Substitutions in a nanobody designed against very short patch repair endonuclease

The target is very short patch repair endonuclease from Pseudomonadota: MDVVDAATRSRMMSGIRSANTKPEMIVRRYLHARGFRYRLHVRALPGSPDLVLPKYKVAVFVHGCFWHRHEGCRYATTPASNADRWKLKFDSNTARDARNASMLTAAGWRIIVVWECELKRDPEERLGSLVCEIVSRNGGNSLQSSEYQIQTYC

The starting nanobody, numbered sequentially like the target, is: EVQLVESGGGLVQPGGSLRLSCAASGFDISEYANSWVRQAPGKGLEWIGTILVDGSTYYNPSLKSLVTISRDNSKNTLYLQMNSLRAEDTATYYCAAHKLIYYGSIYYAEGYWGQGTTVTVSS

Co-folded model of the target and the binder:
């Protein structure tokens, strides 16, 4: 199950002119191009979400599947060597993710997770659905031209 | 009727302590994660801390030395102990009983929220 490195390298190489583009940058650019306002590094928020959209009370996390244990995902493998130590590290990561999610939702935030494998497989589909997830609670509150464009995608 | 009712707010001098209560009725608070959240005048909501179903507690790092959350399941009540209070702790304090739902790549909370109790820290 070591196809992750090859798939990751292939995707990076296909984006040479956007070299060193992190999955977070892919999401940020997509949302920016569609008129979304977002903030980075809001230090009062648990987990330091990759993007925060206050208008929608949405926090977005872009998760690597291996480290954040994407259920059912081929990239969420456990190395055979030192499996017990890896399990402890994975359990620590997932507990922290759940804790951060619980704290954010307690403060009234909606949390959307974008898995890196989704961006590898079909970025246009995932980013389109992300837009729909962001705006689903705000129908009727802010009928701007950018929101009109968003409804078209959904 | 399902309710969460905060009480114990009021005026307190700087440096003082205060214990807030959040009484649940119509449901079992121990089946939920429970949180305290506050809102200072003109500000957004600020998370204070959460006690999970298993009893483990987590706090906003900026507040962790000043606050303690506890739950008494036999009284169906959540508590917030606040110490060394400062003027910036003036706020409306809310409790919540919530479950984390993960569906379709989204986490959100379902549950109950109180209407708040006001704490004023002033000389």
């Amino acid at each position: 199950m070591d196809v992750v490195d090859a798939a990751t390298r292939s995707r990076m190489m296909s984006g040479i002119r956007s070299a060193n583009t992190k999955p977070e940058m892919i999401v940020r650019r997509y949302l920016h191009a569609r008129g979304f306002r977002y903030r980075l590094h809001v230090r009062a928020l648990p987990g330091s979400p990759d993007l925060v959209l206050p208008k929608y009370k949405v926090a977005v996390f872009v998760h690597g599947c291996f480290w954040h244990r994407h259920e059912g995902c081929r990239y969420a493998t456990t190395p055979a060597s030192n499996a017990d130590r890896w399990k402890l590290k994975f359990d620590s990561n997932t507990a922290r993710d759940a804790r951060n999610a619980s704290m954010l939702t307690a403060a009234g935030w909606r949390i959307i997770v974008v898995w890196e494998c989704e961006l590898k497989r079909d970025p246009e589909e995932r980013l389109g659905s992300l837009v729909c997830e962001i705006v689903s609670r705000n129908g009727g509150n802010s009928l701007q031209s950018s929101e009109y464009q968003i409804q078209t995608y959904c | 009727e399902v309710q969460l009712v905060e009480s114990g707010g009021g005026l307190v001098q700087p440096g003082g302590s205060l214990r807030l209560s959040c009484a649940a009725s119509g449901f079992d608070i121990s089946e939920y994660a429970n949180s305290w959240v506050r809102q200072a005048p003109g500000k957004g909501l600020e998370w204070i801390g959460t006690i999970l179903v298993d009893g483990s507690t987590y706090y906003n790092p900026s507040l962790k030395s000043l606050v303690t959350i506890s739950r008494d399941n036999s009284k169906n009540t959540l508590y917030l102990q606040m110490n060394s209070l400062r003027a910036e702790d003036t706020a409306t304090y809310y409790c919540a009983a919530h479950k984390l739902i993960y569906y379709g790549s989204i986490y959100y909370a379902e549950g109950y929220w109180g209407q708040g109790t006001t704490v004023t820290v002033s000389s």

All structures and effects on binding described here are computed rather than measured.

The first mutant carries lysine in place of Ala109 in the nanobody's CDR3, and predicted binding is reduced. Alanine rests against Thr105 on a target helix, whereas the lysine mutant cannot be placed reliably on the target. A long, charged side chain may be hard to accommodate where a methyl group meets the helix. The starting design remains the running best.

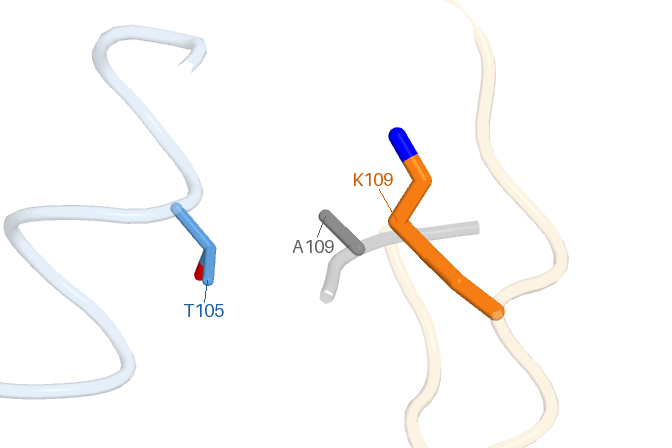
Lysine in place of Ala109, overlaid on the earlier pose, with the old side chain in gray, the new one in orange and target Thr105 in blue. The close-ups each come from a single predicted structure, whose polar contacts are dashed; the text counts only contacts that most of the models share.

Asparagine in place of Leu100, also in CDR3, is predicted to diminish binding. Leucine lies against target Ala101 and Thr105, one helical turn apart, and with asparagine the modelled complex becomes uncertain. Both target residues offer methyl groups, which probably suit a hydrocarbon partner better than a polar amide that must shed water to be buried. Leucine is retained.

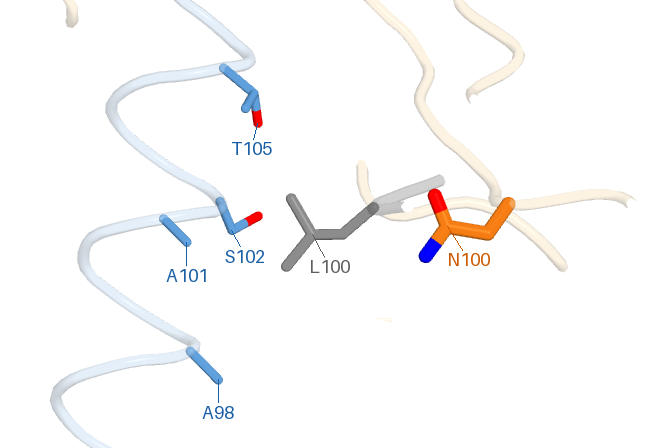
Asparagine in place of Leu100, overlaid on the earlier pose beside target Ala98, Ala101, Ser102 and Thr105.

Isoleucine in place of Gly104 in CDR3 is disfavored by the calculation. The glycine has no consistent contact with the target, so lost contacts do not explain why the mutant lacks a well-defined binding mode. Glycine can adopt backbone angles that are strained for a β-branched residue, and the loop may depend on that freedom. The substitution is dropped.

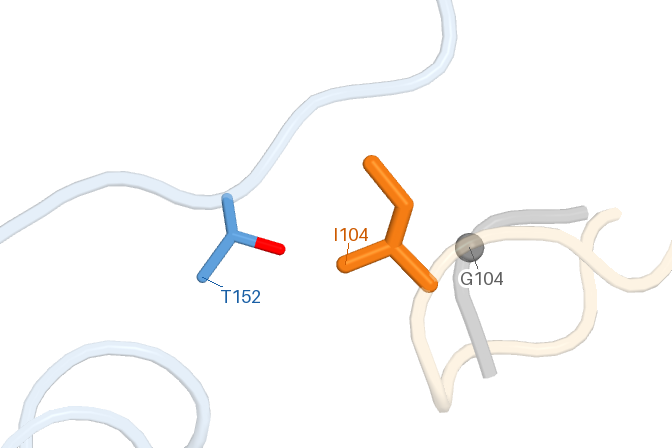
Isoleucine in place of Gly104, shown with target Thr152.

With histidine in place of Ala109, predicted binding falls below that of the running best. The alanine contact with target Thr105 gives way to an uncertain arrangement of the two proteins. Histidine and lysine differ in shape and usual charge, but both are much larger than alanine, which suggests that space is limiting at this CDR3 position. Alanine stays.

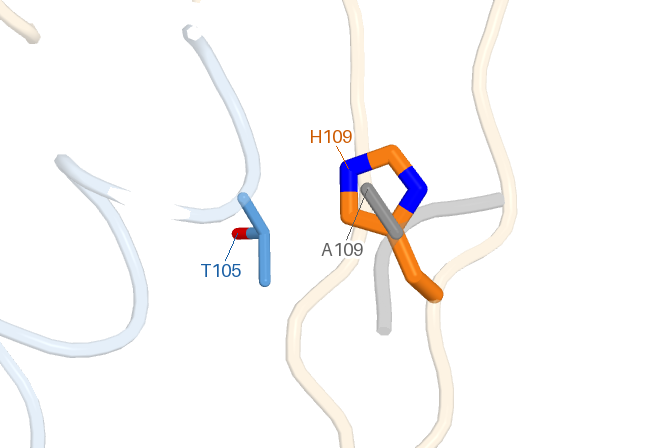
Histidine in place of Ala109, superimposed on the earlier pose next to target Thr105.

In CDR2, lysine in place of Thr50 reduces predicted binding and is not kept. Threonine only grazes Ser102, Met103 and Ala106 of the target helix, and the mutant yields no dependable model of the complex. None of these residues can balance a positive charge, and target Arg99 is nearby, so crowding and unfavorable electrostatics are both plausible causes.

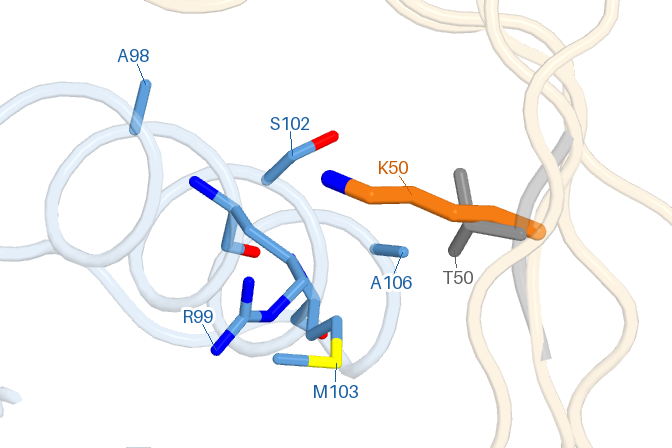
Lysine in place of Thr50, overlaid on the earlier pose with target Ala98, Arg99, Ser102, Met103 and Ala106.

A mutant with isoleucine in place of Ser35 in CDR1 is predicted to bind less well. Serine makes only marginal contact with target Ala106, yet its replacement leaves the nanobody's position in doubt. The larger, branched side chain may crowd the helix or disturb neighboring nanobody residues, although the contacts cannot distinguish these possibilities. The running best is unchanged.

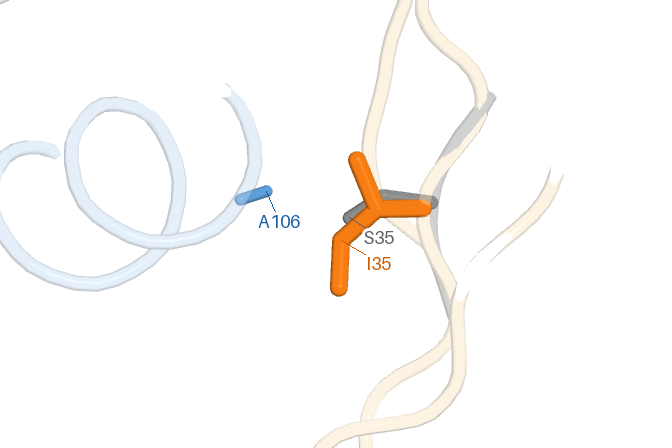
Isoleucine in place of Ser35, superimposed on the earlier pose near target Ala106.

Isoleucine in place of Tyr107 in CDR3 is predicted to boost binding. Tyrosine touches target Ala101, Ile111 and Val113, while its backbone forms a hydrogen bond with that of Ile111, on a target strand. Isoleucine keeps this bond and confines its packing to Ile111. Elsewhere, nanobody Ser105 gains a hydrogen bond to target Glu133, and nanobody Tyr102 loses one to target Trp115. Isoleucine favors an extended backbone, so the benefit may come from better strand pairing or from a resettling of the loop, despite the smaller footprint. This mutant becomes the running best.

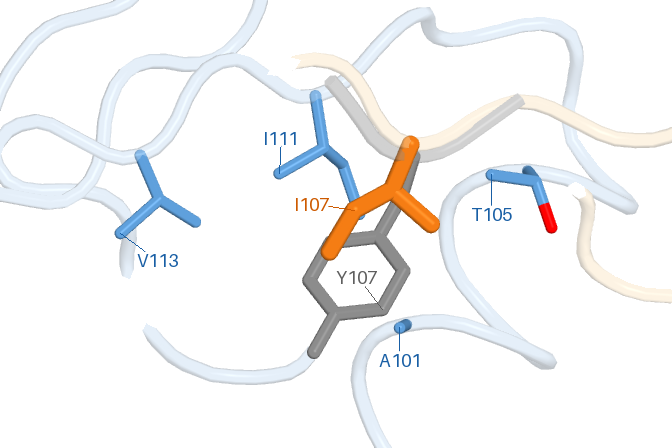
Isoleucine in place of Tyr107, with target Ala101, Thr105, Ile111 and Val113.

Valine in place of Ser105 in CDR3 greatly reduces predicted binding. In the running best, serine pairs with the backbone of target Val113 and also forms hydrogen bonds with target Arg126 and Glu133. No reliable complex emerges with valine. The substitution both removes a hydroxyl and brings a branched, nonpolar group close to charged residues, and this mutant alone cannot separate the two effects. Serine is retained.

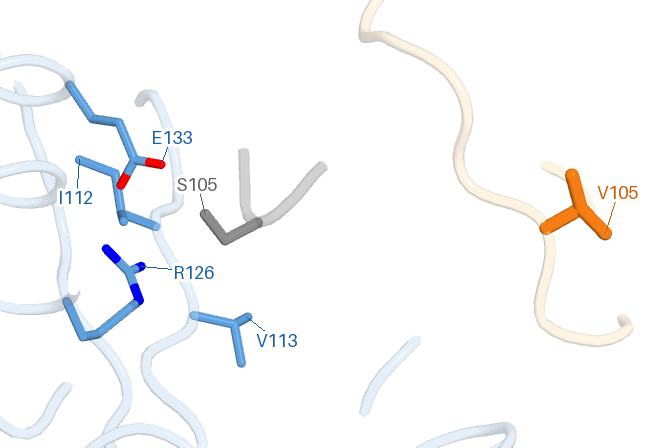
Valine in place of Ser105, overlaid on the earlier pose with target Ile112, Val113, Arg126 and Glu133.

Valine in place of Leu100 is strongly disfavored by the calculation and is discarded. Leucine now spans target Ala101, Ser102 and Thr105, whereas the mutant has no convincing placement. Valine is also hydrophobic but is one carbon shorter, which suggests that this CDR3 side chain needs enough length to reach the helix as well as nonpolar character.

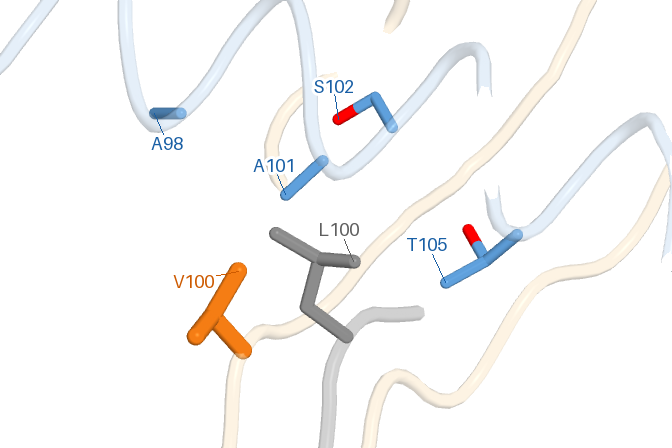
Valine in place of Leu100, with target Ala98, Ala101, Ser102 and Thr105.

With phenylalanine in place of Ser35, predicted binding is reduced. The serine's faint contact with target Ala106 is exchanged for ring packing against target Ser102, but the nanobody sits in a different orientation. Together with the isoleucine result, this suggests that the original arrangement has little room for a bulky hydrophobic group at this CDR1 site. Serine stays.

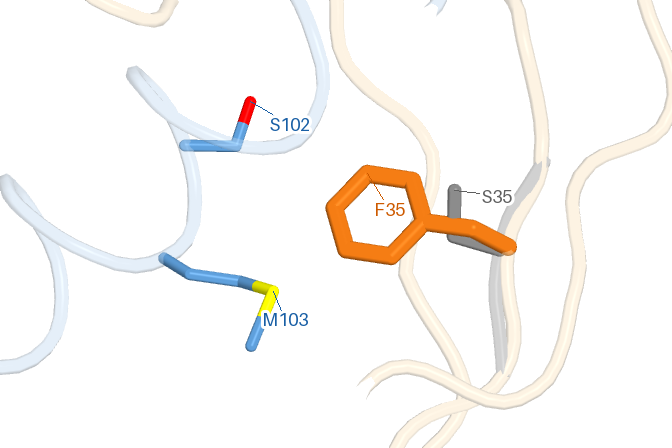
Phenylalanine in place of Ser35, with the earlier nanobody overlaid on the new pose beside target Ser102 and Met103.

Phenylalanine in place of Leu52 in CDR2 greatly improves predicted binding. Leucine contacts only target Arg99, while phenylalanine keeps that contact and extends to Ser102 and Met103 on the next helical turn. Aromatic rings generally associate well with arginine and methionine, and the broad, flat side chain probably covers this face of the helix more completely. The substitution is carried forward with Ile107 in the new running best.

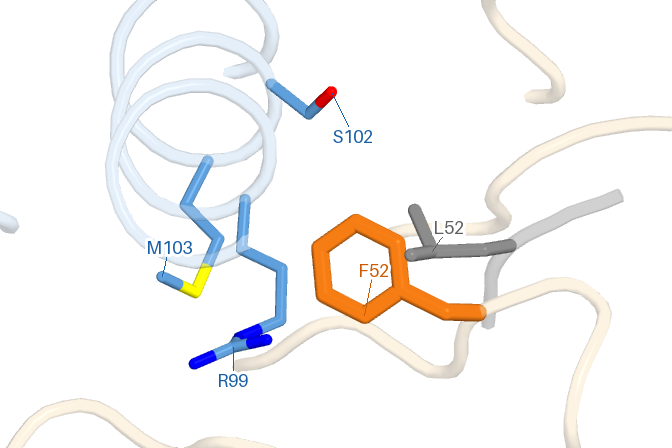
Phenylalanine in place of Leu52, with target Arg99, Ser102 and Met103.

Isoleucine in place of Leu100 leaves predicted binding essentially unchanged. In this background leucine contacts target Ala98, Ala101, Ser102 and Thr105, and isoleucine keeps all but Thr105. Nanobody His98 gains a hydrogen bond to target Ser102, and nanobody Ile107 comes to rest on target Ala101, which may offset the loss. Set beside asparagine and valine, the result points to a need for a nonpolar side chain of leucine's size, with some latitude in branching. The running best keeps leucine.

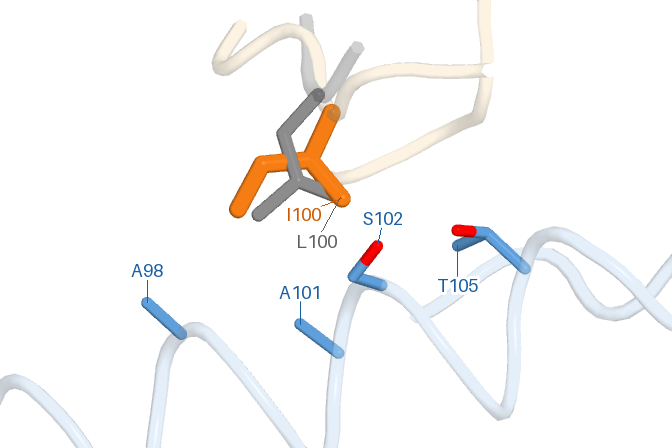
Isoleucine in place of Leu100, with target Ala98, Ala101, Ser102 and Thr105.

Proline in place of Ile107 is predicted to diminish binding sharply. Isoleucine engages target Ile111 through both side-chain packing and a main-chain hydrogen bond, and the proline mutant cannot be positioned with confidence. Proline has no amide hydrogen to donate and restricts the backbone, so it probably disrupts the pairing of CDR3 with the target strand. Isoleucine is retained.

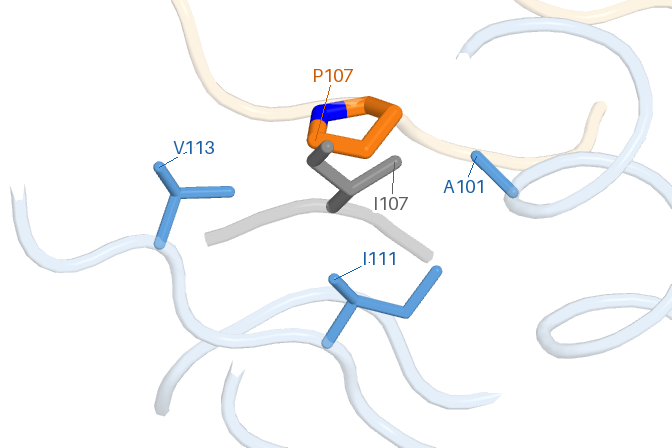
Proline in place of Ile107, with target Ala101, Ile111 and Val113.

With tyrosine in place of Phe52, predicted binding is much reduced. Tyrosine touches target Ser102 and forms a hydrogen bond with it, but the nanobody shifts and the ring's contacts with target Arg99 and Met103 are lost. Accommodating the added hydroxyl appears to draw the ring away from its broader packing site, a cost that the new bond does not seem to repay. Phenylalanine stays in CDR2.

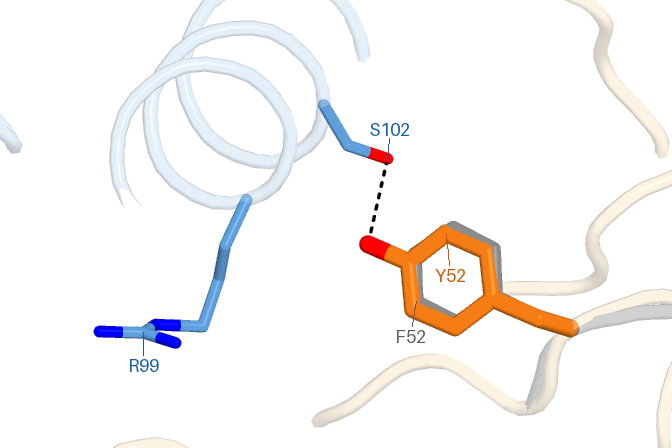
Tyrosine in place of Phe52, with the earlier nanobody overlaid on the new pose beside target Arg99 and Ser102.

Proline in place of Ser105 has little effect on predicted binding. The main-chain hydrogen bond to target Val113 persists, presumably through the carbonyl of residue 105, which proline still offers. The hydrogen bonds to target Arg126 and Glu133 give way to packing against Arg126. The serine hydroxyl therefore seems replaceable, and the valine result more likely reflects β-branching or backbone preference. The running best retains serine.

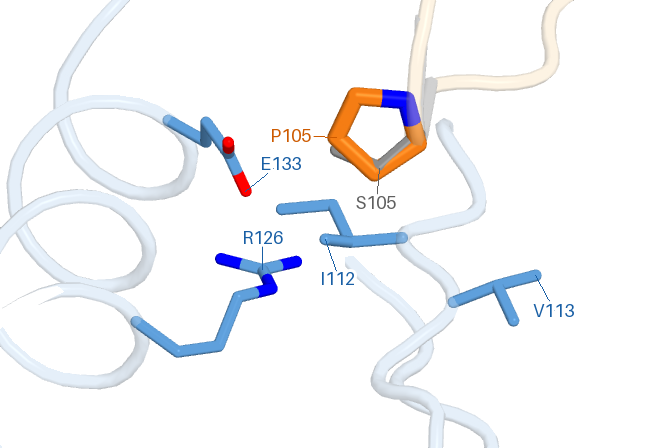
Proline in place of Ser105, with target Ile112, Val113, Arg126 and Glu133.

The best design overall has phenylalanine in place of Leu52 and isoleucine in place of Tyr107. Its interface is modelled with confidence, and its predicted binding is greatly improved over the start. Its sequence is: EVQLVESGGGLVQPGGSLRLSCAASGFDISEYANSWVRQAPGKGLEWIGTIFVDGSTYYNPSLKSLVTISRDNSKNTLYLQMNSLRAEDTATYYCAAHKLIYYGSIIYAEGYWGQGTTVTVSS

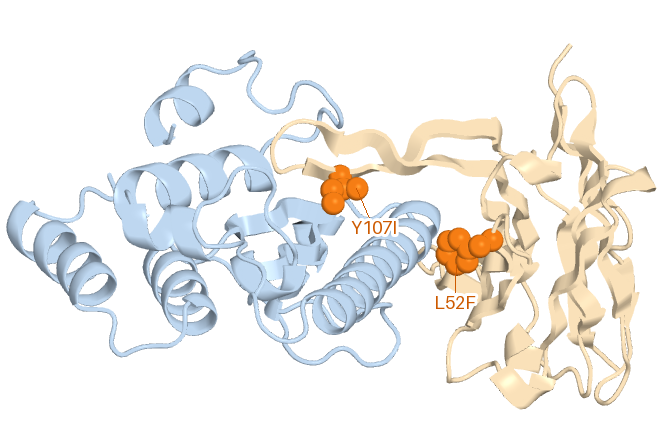
The whole final complex, with the target in pale blue, the nanobody in pale orange and the substituted Phe52 and Ile107 side chains as orange spheres.

The predictions favor a binder that covers the target helix from Ala98 to Ala106 with largely nonpolar side chains. Position 52 does best with phenylalanine across target Arg99, Ser102 and Met103, and position 100 with leucine or isoleucine. Nanobody Trp47, Thr50, Tyr58, His98, Ala109 and Trp113 complete this surface. The predictions also favor backbone pairing between CDR3 and target Ile111 and Val113, with isoleucine at nanobody position 107 and either serine or proline at 105, beside target Arg126.

The calculation disfavors bulkier residues at nanobody positions 35 and 109, lysine at 50, isoleucine for the glycine at 104, and a shorter or polar side chain at 100. It likewise argues against valine at 105, proline at 107 and a hydroxyl on the ring at 52.